# Design review: a minibinder against a Clostridium DUF3892 protein

The starting design was a 79-residue minibinder that laid its β-sheet against a Clostridium DUF3892 domain-containing protein, modelled here as what may be a single domain.

Target: MKNVYDYGIYAVRYDGNDKNNLIQSTKVCFIKDNNVSMPVEFSRDFLIADIEDGNKYYTMYKNNNKWERREIVSIEYIKGNPYVKIRLDGIEGDDLGELPNY

Starting design: QDPLVSLRFEVPDEDITRELQLKDKDGNPFILHIKYKAKLNELTVSYISDDSTDDNLAGTITITTTYDPDEGAYDIDVN

Modelled complex:
Amino acid sequence: MKNVYDYGIYAVRYDGNDKNNLIQSTKVCFIKDNNVSMPVEFSRDFLIADIEDGNKYYTMYKNNNKWERREIVSIEYIKGNPYVKIRLDGIEGDDLGELPNY
Amino acid sequence: QDPLVSLRFEVPDEDITRELQLKDKDGNPFILHIKYKAKLNELTVSYISDDSTDDNLAGTITITTTYDPDEGAYDIDVN
């Protein structure tokens, strides 16, 4: 099913007990007609599933009270394991760049 | 206290993304965005309006989801 929305991740909580720096949860908005939704918390597994369903995800940063989309978020498989990445660099671990932690 | 909308989402065997066009208590339109992942049995509900920013969303509309395992369904209350 093709989606009609873009999605933005604006904050991330990493699991401090995981050596691969895996996401625990993210704060996500959907974007329609230049409006940004109320944020919702997505689990790591929900996020991966939704990206793999073909939904378009970006990192989003708030600058001067306006949201800016930056990096495209993708899933990279390394040794058969999925990772949430803004760079497809082959490095094991999730990487959402410089998003604030919450 | 009576919600603006009460919805019953019967859990399907497939992933769902759905939107509903609704109005708040002042008659202002908003869109309820529902997303479900069947493999995870996880439901997310959010909304967007013409004035959708973090500061403007606080305390305006509250979404509560409750899972009923006996019925295999979520109750979604929008207030």
């Amino acid at each position: 099913m093709k989606n009609v929305y873009d999605y933005g991740i604006y904050a991330v909580r990493y699991d401090g007990n995981d050596k691969n720096n895996l996401i625990q949860s993210t704060k996500v908005c959907f974007i329609k007609d230049n409006n940004v939704s109320m944020p919702v918390e997505f689990s790591r597994d929900f996020l991966i599933a939704d990206i793999e369903d073909g939904n378009k995800y970006y990192t989003m940063y708030k600058n001067n009270n306006k949201w800016e989309r930056r990096e495209i978020v993708s899933i990279e498989y390394i040794k058969g394991n999925p990772y949430v990445k803004i760079r497809l660099d082959g490095i094991e671990g999730d990487d959402l760049g410089e998003l604030p932690n919450y | 206290q009576d919600p603006l909308v009460s919805l019953r989402f019967e859990v399907p065997d497939e992933d769902i993304t759905r939107e509903l066009q609704l109005k708040d208590k002042d008659g202002n339109p908003f869109i309820l965005h529902i997303k479900y992942k069947a493999k995870l049995n996880e439901l997310t509900v959010s909304y967007i309006s013409d004035d959708s920013t973090d500061d403007n969303l606080a305390g305006t509309i509250t979404i509560t989801t409750t899972y009923d395992p006996d019925e295999g369904a979520y109750d979604i209350d929008v207030n």

Binder strand 4 ran along target V36 to S43, with binder Y47 hydrogen-bonded backbone to backbone with target M38. On strand 3, binder H33 rested on target Y5 and F30, while binder K35 and K37 reached the helix carrying target F46, D50 and D53.

Every structure, gain, loss and neutral result here is a computational estimate. A script chose the mutations, all in the binder, and each candidate was built on and compared with the current lead, initially the starting design.

## 1. K37Y/S46K/Y47W/I63V

Given K37Y/S46K/Y47W/I63V, the model expected greatly diminished binding. No reliable pose emerged, so there were no new contacts to inspect. K37Y removed the charge that paired with target D50 and D53, while S46K and Y47W enlarged side chains beside target F30 and M38. Crowding along strand 4 was one possible cause.

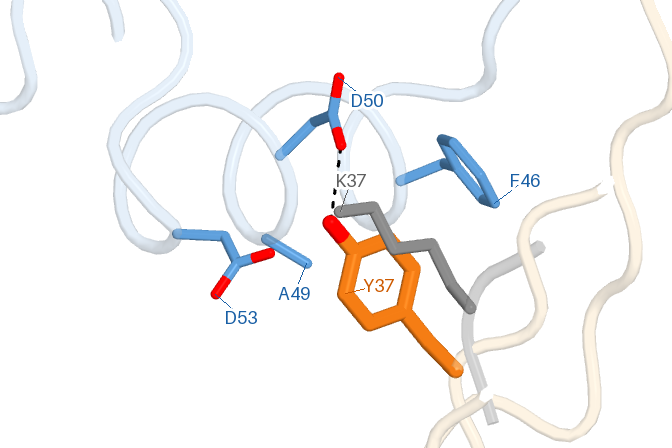
K37Y beside target F46, A49, D50 and D53, with the old side chain gray, the new one orange and target residues blue. The close-ups each come from a single predicted structure, whose polar contacts are dashed; a bond that most other predictions lack is treated as absent in the text.

## 2. S46G/D54P

Following S46G/D54P, the target was predicted to be bound better, and this candidate became the current lead. Binder D54 had only grazed target K62 and W67, whereas proline settled against target Y10, V36 and W67, a surface suited to its nonpolar ring. That plausibly outweighed the bond to the target M38 backbone that S46G gave up.

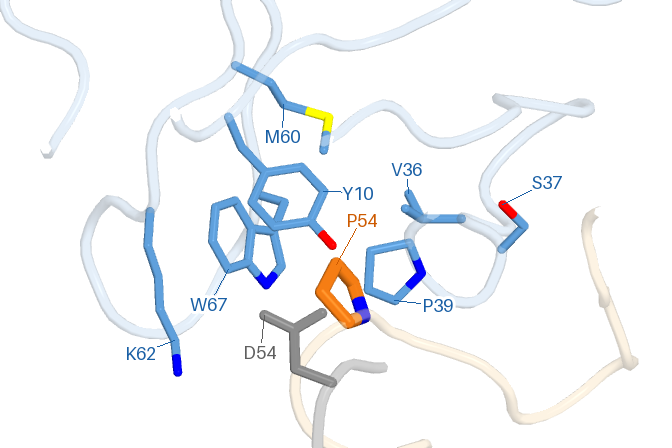
D54P near target Y10, V36 and W67.

## 3. T44K/T53G

With T44K/T53G, the modelled hold on the target tightened, and both mutations were carried forward. Like threonine, binder K44 lay against target V40, F42 and F46, but its long chain also reached the backbone of target E41 to form a hydrogen bond. In the loop, binder G53 turned a glancing contact into a backbone hydrogen bond with target V36. Either could have helped.

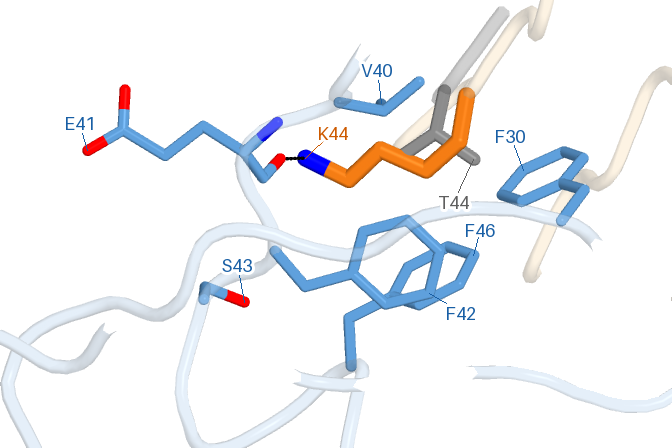
T44K among target V40, E41, F42 and F46.

## 4. K35L/I61A

K35L/I61A was a predicted setback. Leucine fitted among target Y7, F30, F42 and F46 but could not keep lysine's hydrogen bond to target Y7 or its salt bridge to target D50. I61A largely withdrew a loop side chain from target M38. The new hydrophobic contacts apparently did not compensate for these changes.

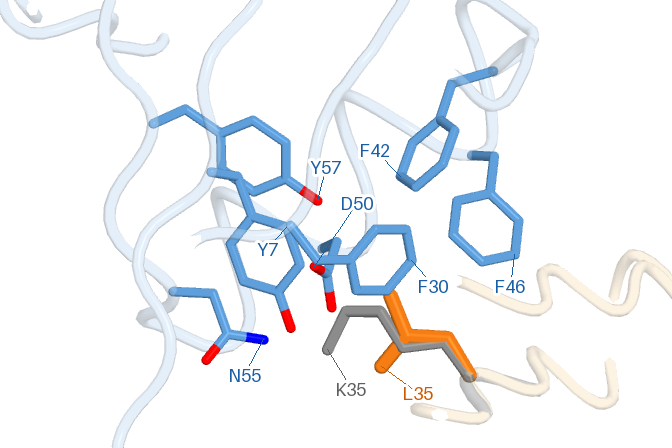
K35L among target Y7, F30, F42, F46 and D50.

## 5. K35R/L40M/K44R/Y47Q

K35R/L40M/K44R/Y47Q seemed to diminish predicted affinity sharply. Both arginines kept the lysines' polar bonds but lost packing, binder R35 against target Y7 and F46, and binder R44 against target V40. Binder Q47 kept the backbone pairing without covering target M38, while L40M preserved its contacts. Retaining polar bonds appeared insufficient when nonpolar contact thinned.

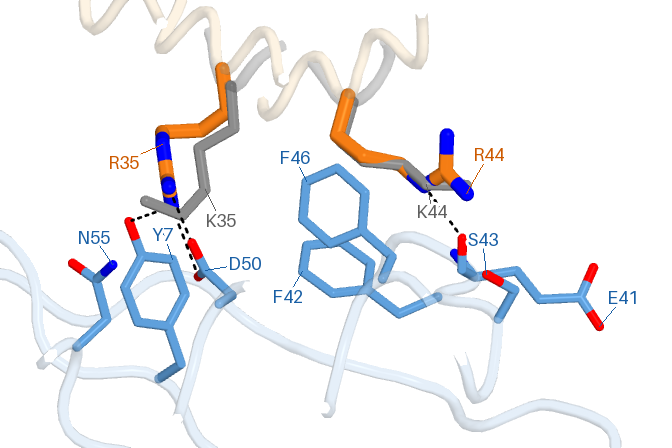
K44R and K35R near target Y7, E41, F42, F46 and D50.

## 6. I31T/N56S

The computed outcome for I31T/N56S was a wash, leaving the current lead in place. The smaller threonine lost isoleucine's contact with target K32 and only brushed target Y5, while binder S56 just reached target M38. Both positions looked peripheral.

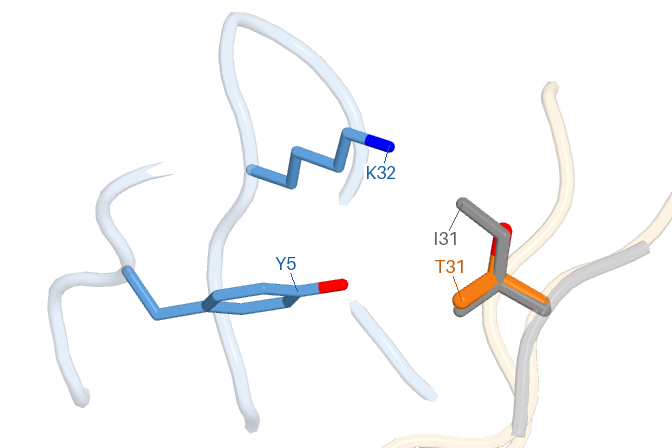
I31T near target Y5 and K32.

## 7. H33V/K37V

Given H33V/K37V, the model expected essentially unaltered binding. Binder V33 still covered target Y5 and F30 without histidine's hydrogen bond to target Y7. Binder V37 kept contact with target F46 but gave up the salt bridges to target D50 and D53. Those polar links appeared dispensable, perhaps because water competes well for exposed charges.

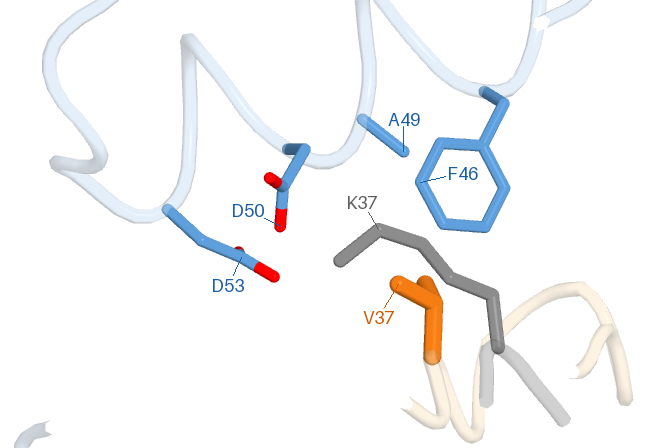
K37V beside target F46, A49, D50 and D53.

## 8. Q21Y/I31Y

Following Q21Y/I31Y, predicted binding matched that of the current lead. Binder Y31 leaned on target K32 as isoleucine had, and binder Y21 found no lasting partner where glutamine had skimmed the same lysine. Aromatic bulk at this edge brought no evident benefit.

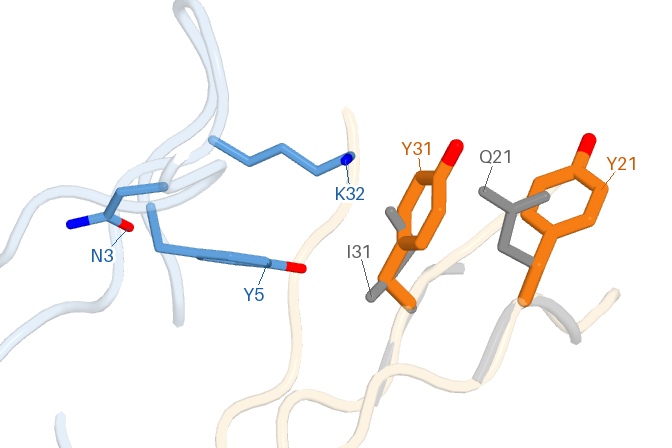
I31Y and Q21Y near target N3, Y5 and K32.

## 9. H33I/I61K

With H33I/I61K, the target was expected to be held about equally tightly. Isoleucine, like valine before it, covered target Y5 and F30 without bonding to target Y7. Binder K61 left target M38 altogether. That tolerance suggested K35L was the likelier source of the loss in candidate 4.

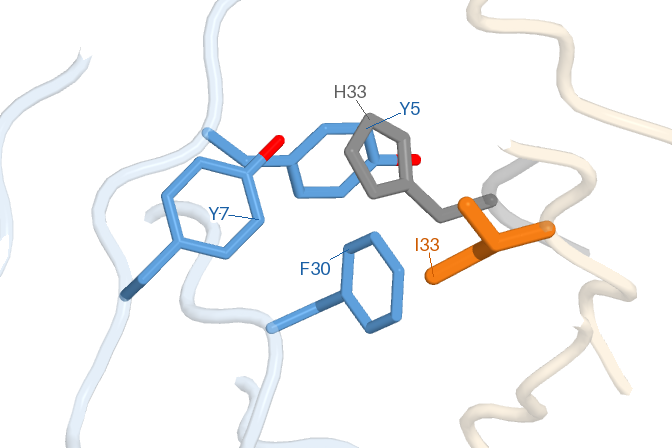
H33I beside target Y5, Y7 and F30.

## 10. K44V/G53T/P54D/Y74F

K44V/G53T/P54D/Y74F was a neutral change in the predictions. Binder V44 kept the packing on target V40, F42 and F46 but not the bond to target E41. The reverted loop found other anchors: binder D54 bonded to the target W67 backbone, and binder S52 took over backbone pairing with target V36. Position 74 stayed outside the interface. Neither binder K44 nor P54 therefore looked indispensable.

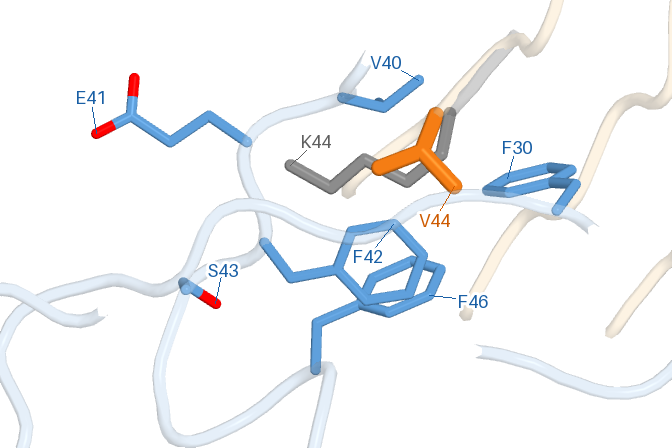
K44V among target V40, E41, F42 and F46.

## 11. E19F/K35Y

E19F/K35Y seemed to cut modelled affinity steeply. Binder F19 still touched target Y5 but lost glutamate's hydrogen bonds to target N3 and Y5 and its salt bridge to target K32. Binder Y35 traded its salt bridge for hydrogen bonds to target D50 and N55. Its bulk may have disturbed neighboring binder H33, which lost contact with target Y5 and Y7.

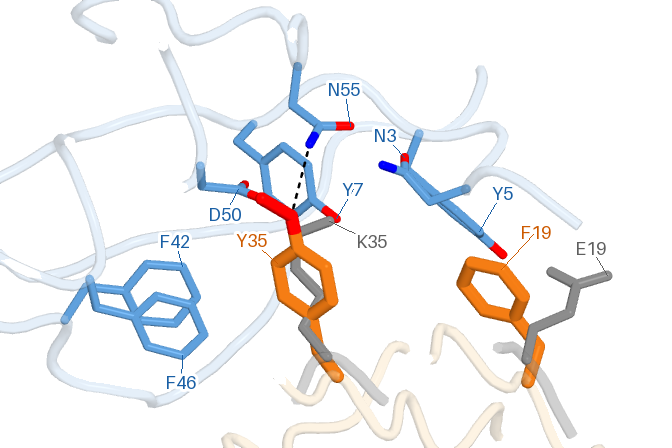
K35Y and E19F near target N3, Y5, Y7, F46, D50 and N55.

## 12. D15N/H33S/K44W/P54L

The computed outcome for D15N/H33S/K44W/P54L was a large loss. Binder N15 replaced a like-charge approach to target D53 with a hydrogen bond, and binder L54 stayed on target Y10, C29 and W67. However, binder S33 lost target Y5 and Y7, and binder W44 reached target F30 while dropping the bond to target E41. Binder E42 also lost its bond to target S43, hinting that tryptophan crowded strand 4.

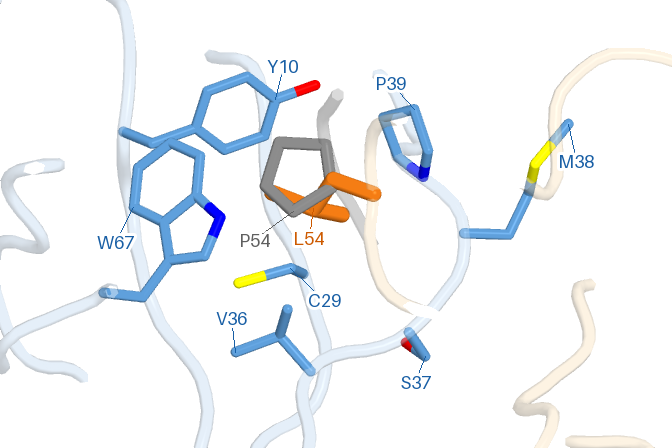
P54L near target Y10, C29, P39 and W67.

## 13. E19K/S52D

Given E19K/S52D, the model expected diminished binding. Binder K19 still touched target N3 and Y5, but its hydrogen bonds were gone and its charge now matched that of target K32. S52D removed a hydrogen bond to the target V36 backbone, along with packing on target S37. Either loss could account for the result.

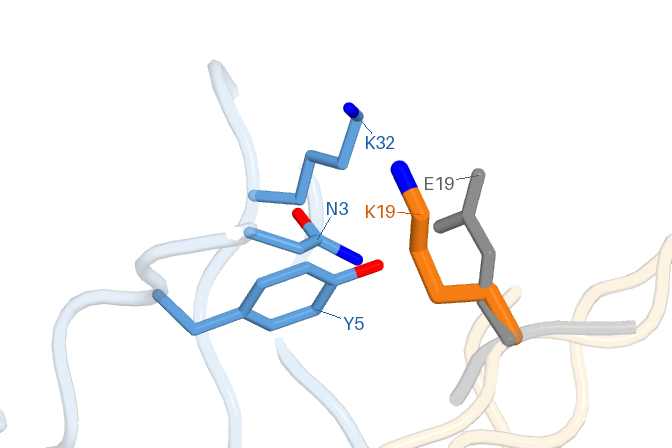
E19K near target N3, Y5 and K32.

## 14. K35T/D50S/G53S/I61D

Following K35T/D50S/G53S/I61D, predicted binding was about as good as the current lead's. Binder T35 touched target F30 and F46 without bonding to target Y7 or D50. Binder S50 and S53 made only glancing contacts, and binder D61 left target M38. Missing polar bonds alone thus could not explain the setback with K35L; side-chain size or shape may have mattered.

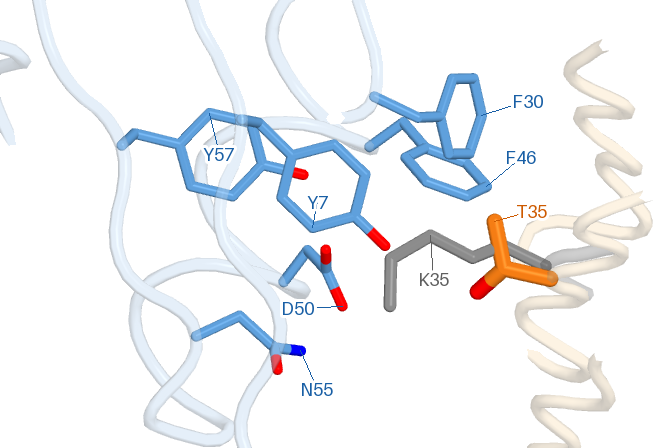
K35T near target Y7, F30, F46 and D50.

## 15. T17L/H33I/K37N/L57P

With T17L/H33I/K37N/L57P, the modelled hold grew tighter, making this the current lead. Binder T17 had lacked a steady partner, whereas leucine lay against the nonpolar surfaces of target V4 and Y5. Binder I33 kept target Y5 and F30, binder N37 kept only target F46, and binder P57 released target M38. The new leucine contact was the most plausible benefit, though it was never tested alone.

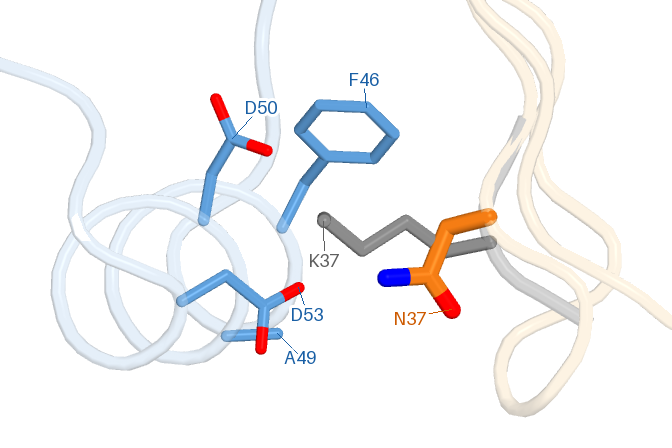
K37N beside target F46, A49, D50 and D53.

## 16. L17K/G53F

L17K/G53F was a major predicted setback. Binder K17 kept target Y5 but lost target V4. Binder G53 had by now been only skimming target V36 to P39, and phenylalanine reached target W67 instead. Binder S52 and I61 lost their packing on target S37 and M38 respectively, suggesting that the ring displaced the loop.

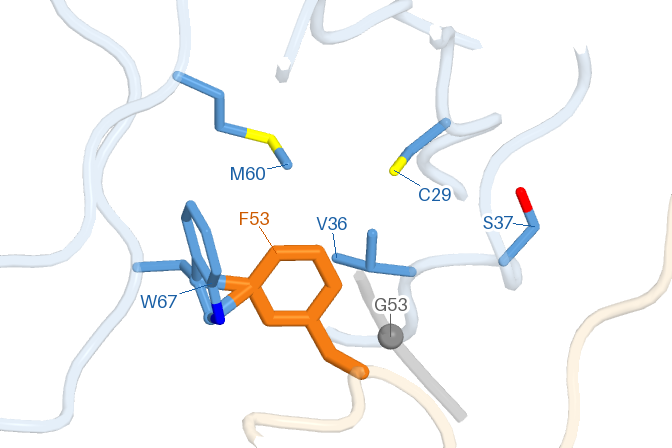
G53F near target V36, S37 and W67.

## 17. I33S/E42D

I33S/E42D seemed to leave predicted affinity intact. Binder S33 stayed against target Y5 and F30 and added a hydrogen bond to the tyrosine, making serine here an unlikely sole cause of the loss in candidate 12. The shorter binder D42 no longer bonded to target S43 but still touched target F46.

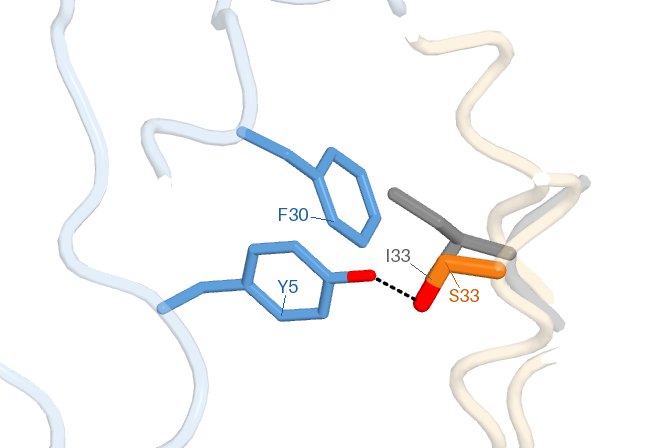
I33S beside target Y5 and F30.

## 18. D15T/D55E

The computed outcome for D15T/D55E was a wash. Threonine removed the like charge near target D53. Binder E55 preserved aspartate's salt bridge to target K62 and its packing on target W67, though not the hydrogen bond to that tryptophan. Binder L17 slipped off target V4, so that contact alone did not seem decisive.

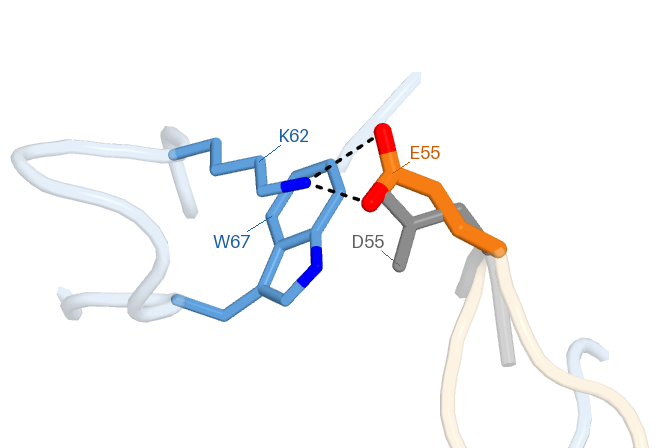
D55E beside target K62 and W67.

## 19. G53W/P54I

Given G53W/P54I, the model expected weaker binding. Binder W53 hardly engaged target V36, M38 or W67, and binder I54 kept target Y10, C29 and W67 but lost target M60. As in candidate 16, binder S52 and I61 lost their packing, again suggesting that a large ring at position 53 unsettled the loop.

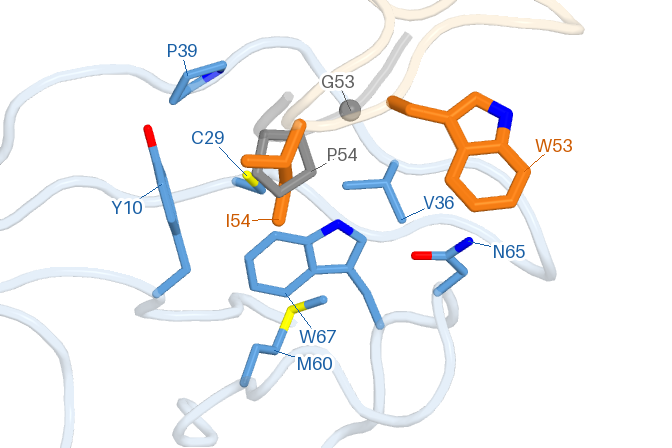
P54I and G53W near target Y10, C29, V36, M60 and W67.

## What the predictions favor

Candidate 15 was the best design overall, with a confidently modelled interface and far better predicted binding than the start. It carried T17L/H33I/K37N/T44K/S46G/T53G/D54P/L57P.

Final design: QDPLVSLRFEVPDEDILRELQLKDKDGNPFILIIKYNAKLNELKVGYISDDSGPDNPAGTITITTTYDPDEGAYDIDVN

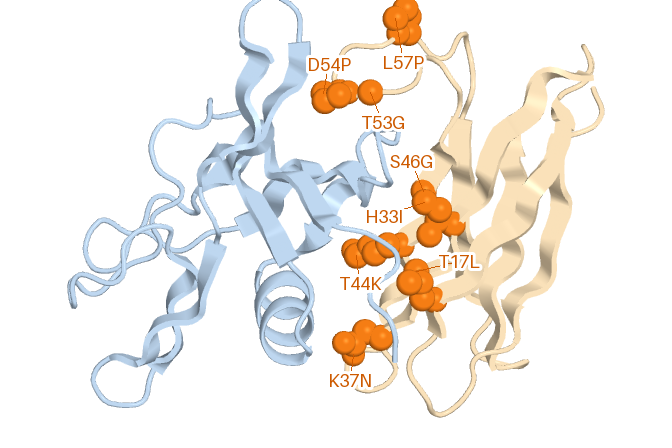
The final complex, with the target pale blue, the binder pale orange and side chains that differ from the start shown as orange spheres.

The predictions favored a sheet paired with the backbone at target M38, with moderately sized side chains covering target F30, V40, F42 and F46. Binder Y47 is worth keeping, as both replacements occurred in much poorer candidates. Lysine or valine suited binder position 44, and lysine or threonine suited 35. Binder positions 33 and 37 accepted smaller side chains and did not need their original polar bonds.

At one end, the predictions favored leucine at binder position 17 against target Y5, with binder E19 opposite target K32. At the other, they favored binder S52 bonded to target V36, a small residue at 53, proline or aspartate at 54 against target W67, and an acid at 55 facing target K62.

The changes to avoid in the binder are aromatics at 53, leucine, arginine or tyrosine at 35, arginine or tryptophan at 44, larger aliphatic residues at 54, and removal of the acid at 19. Each appeared only in candidates predicted to bind worse, but always alongside other mutations, so individual blame remains an inference.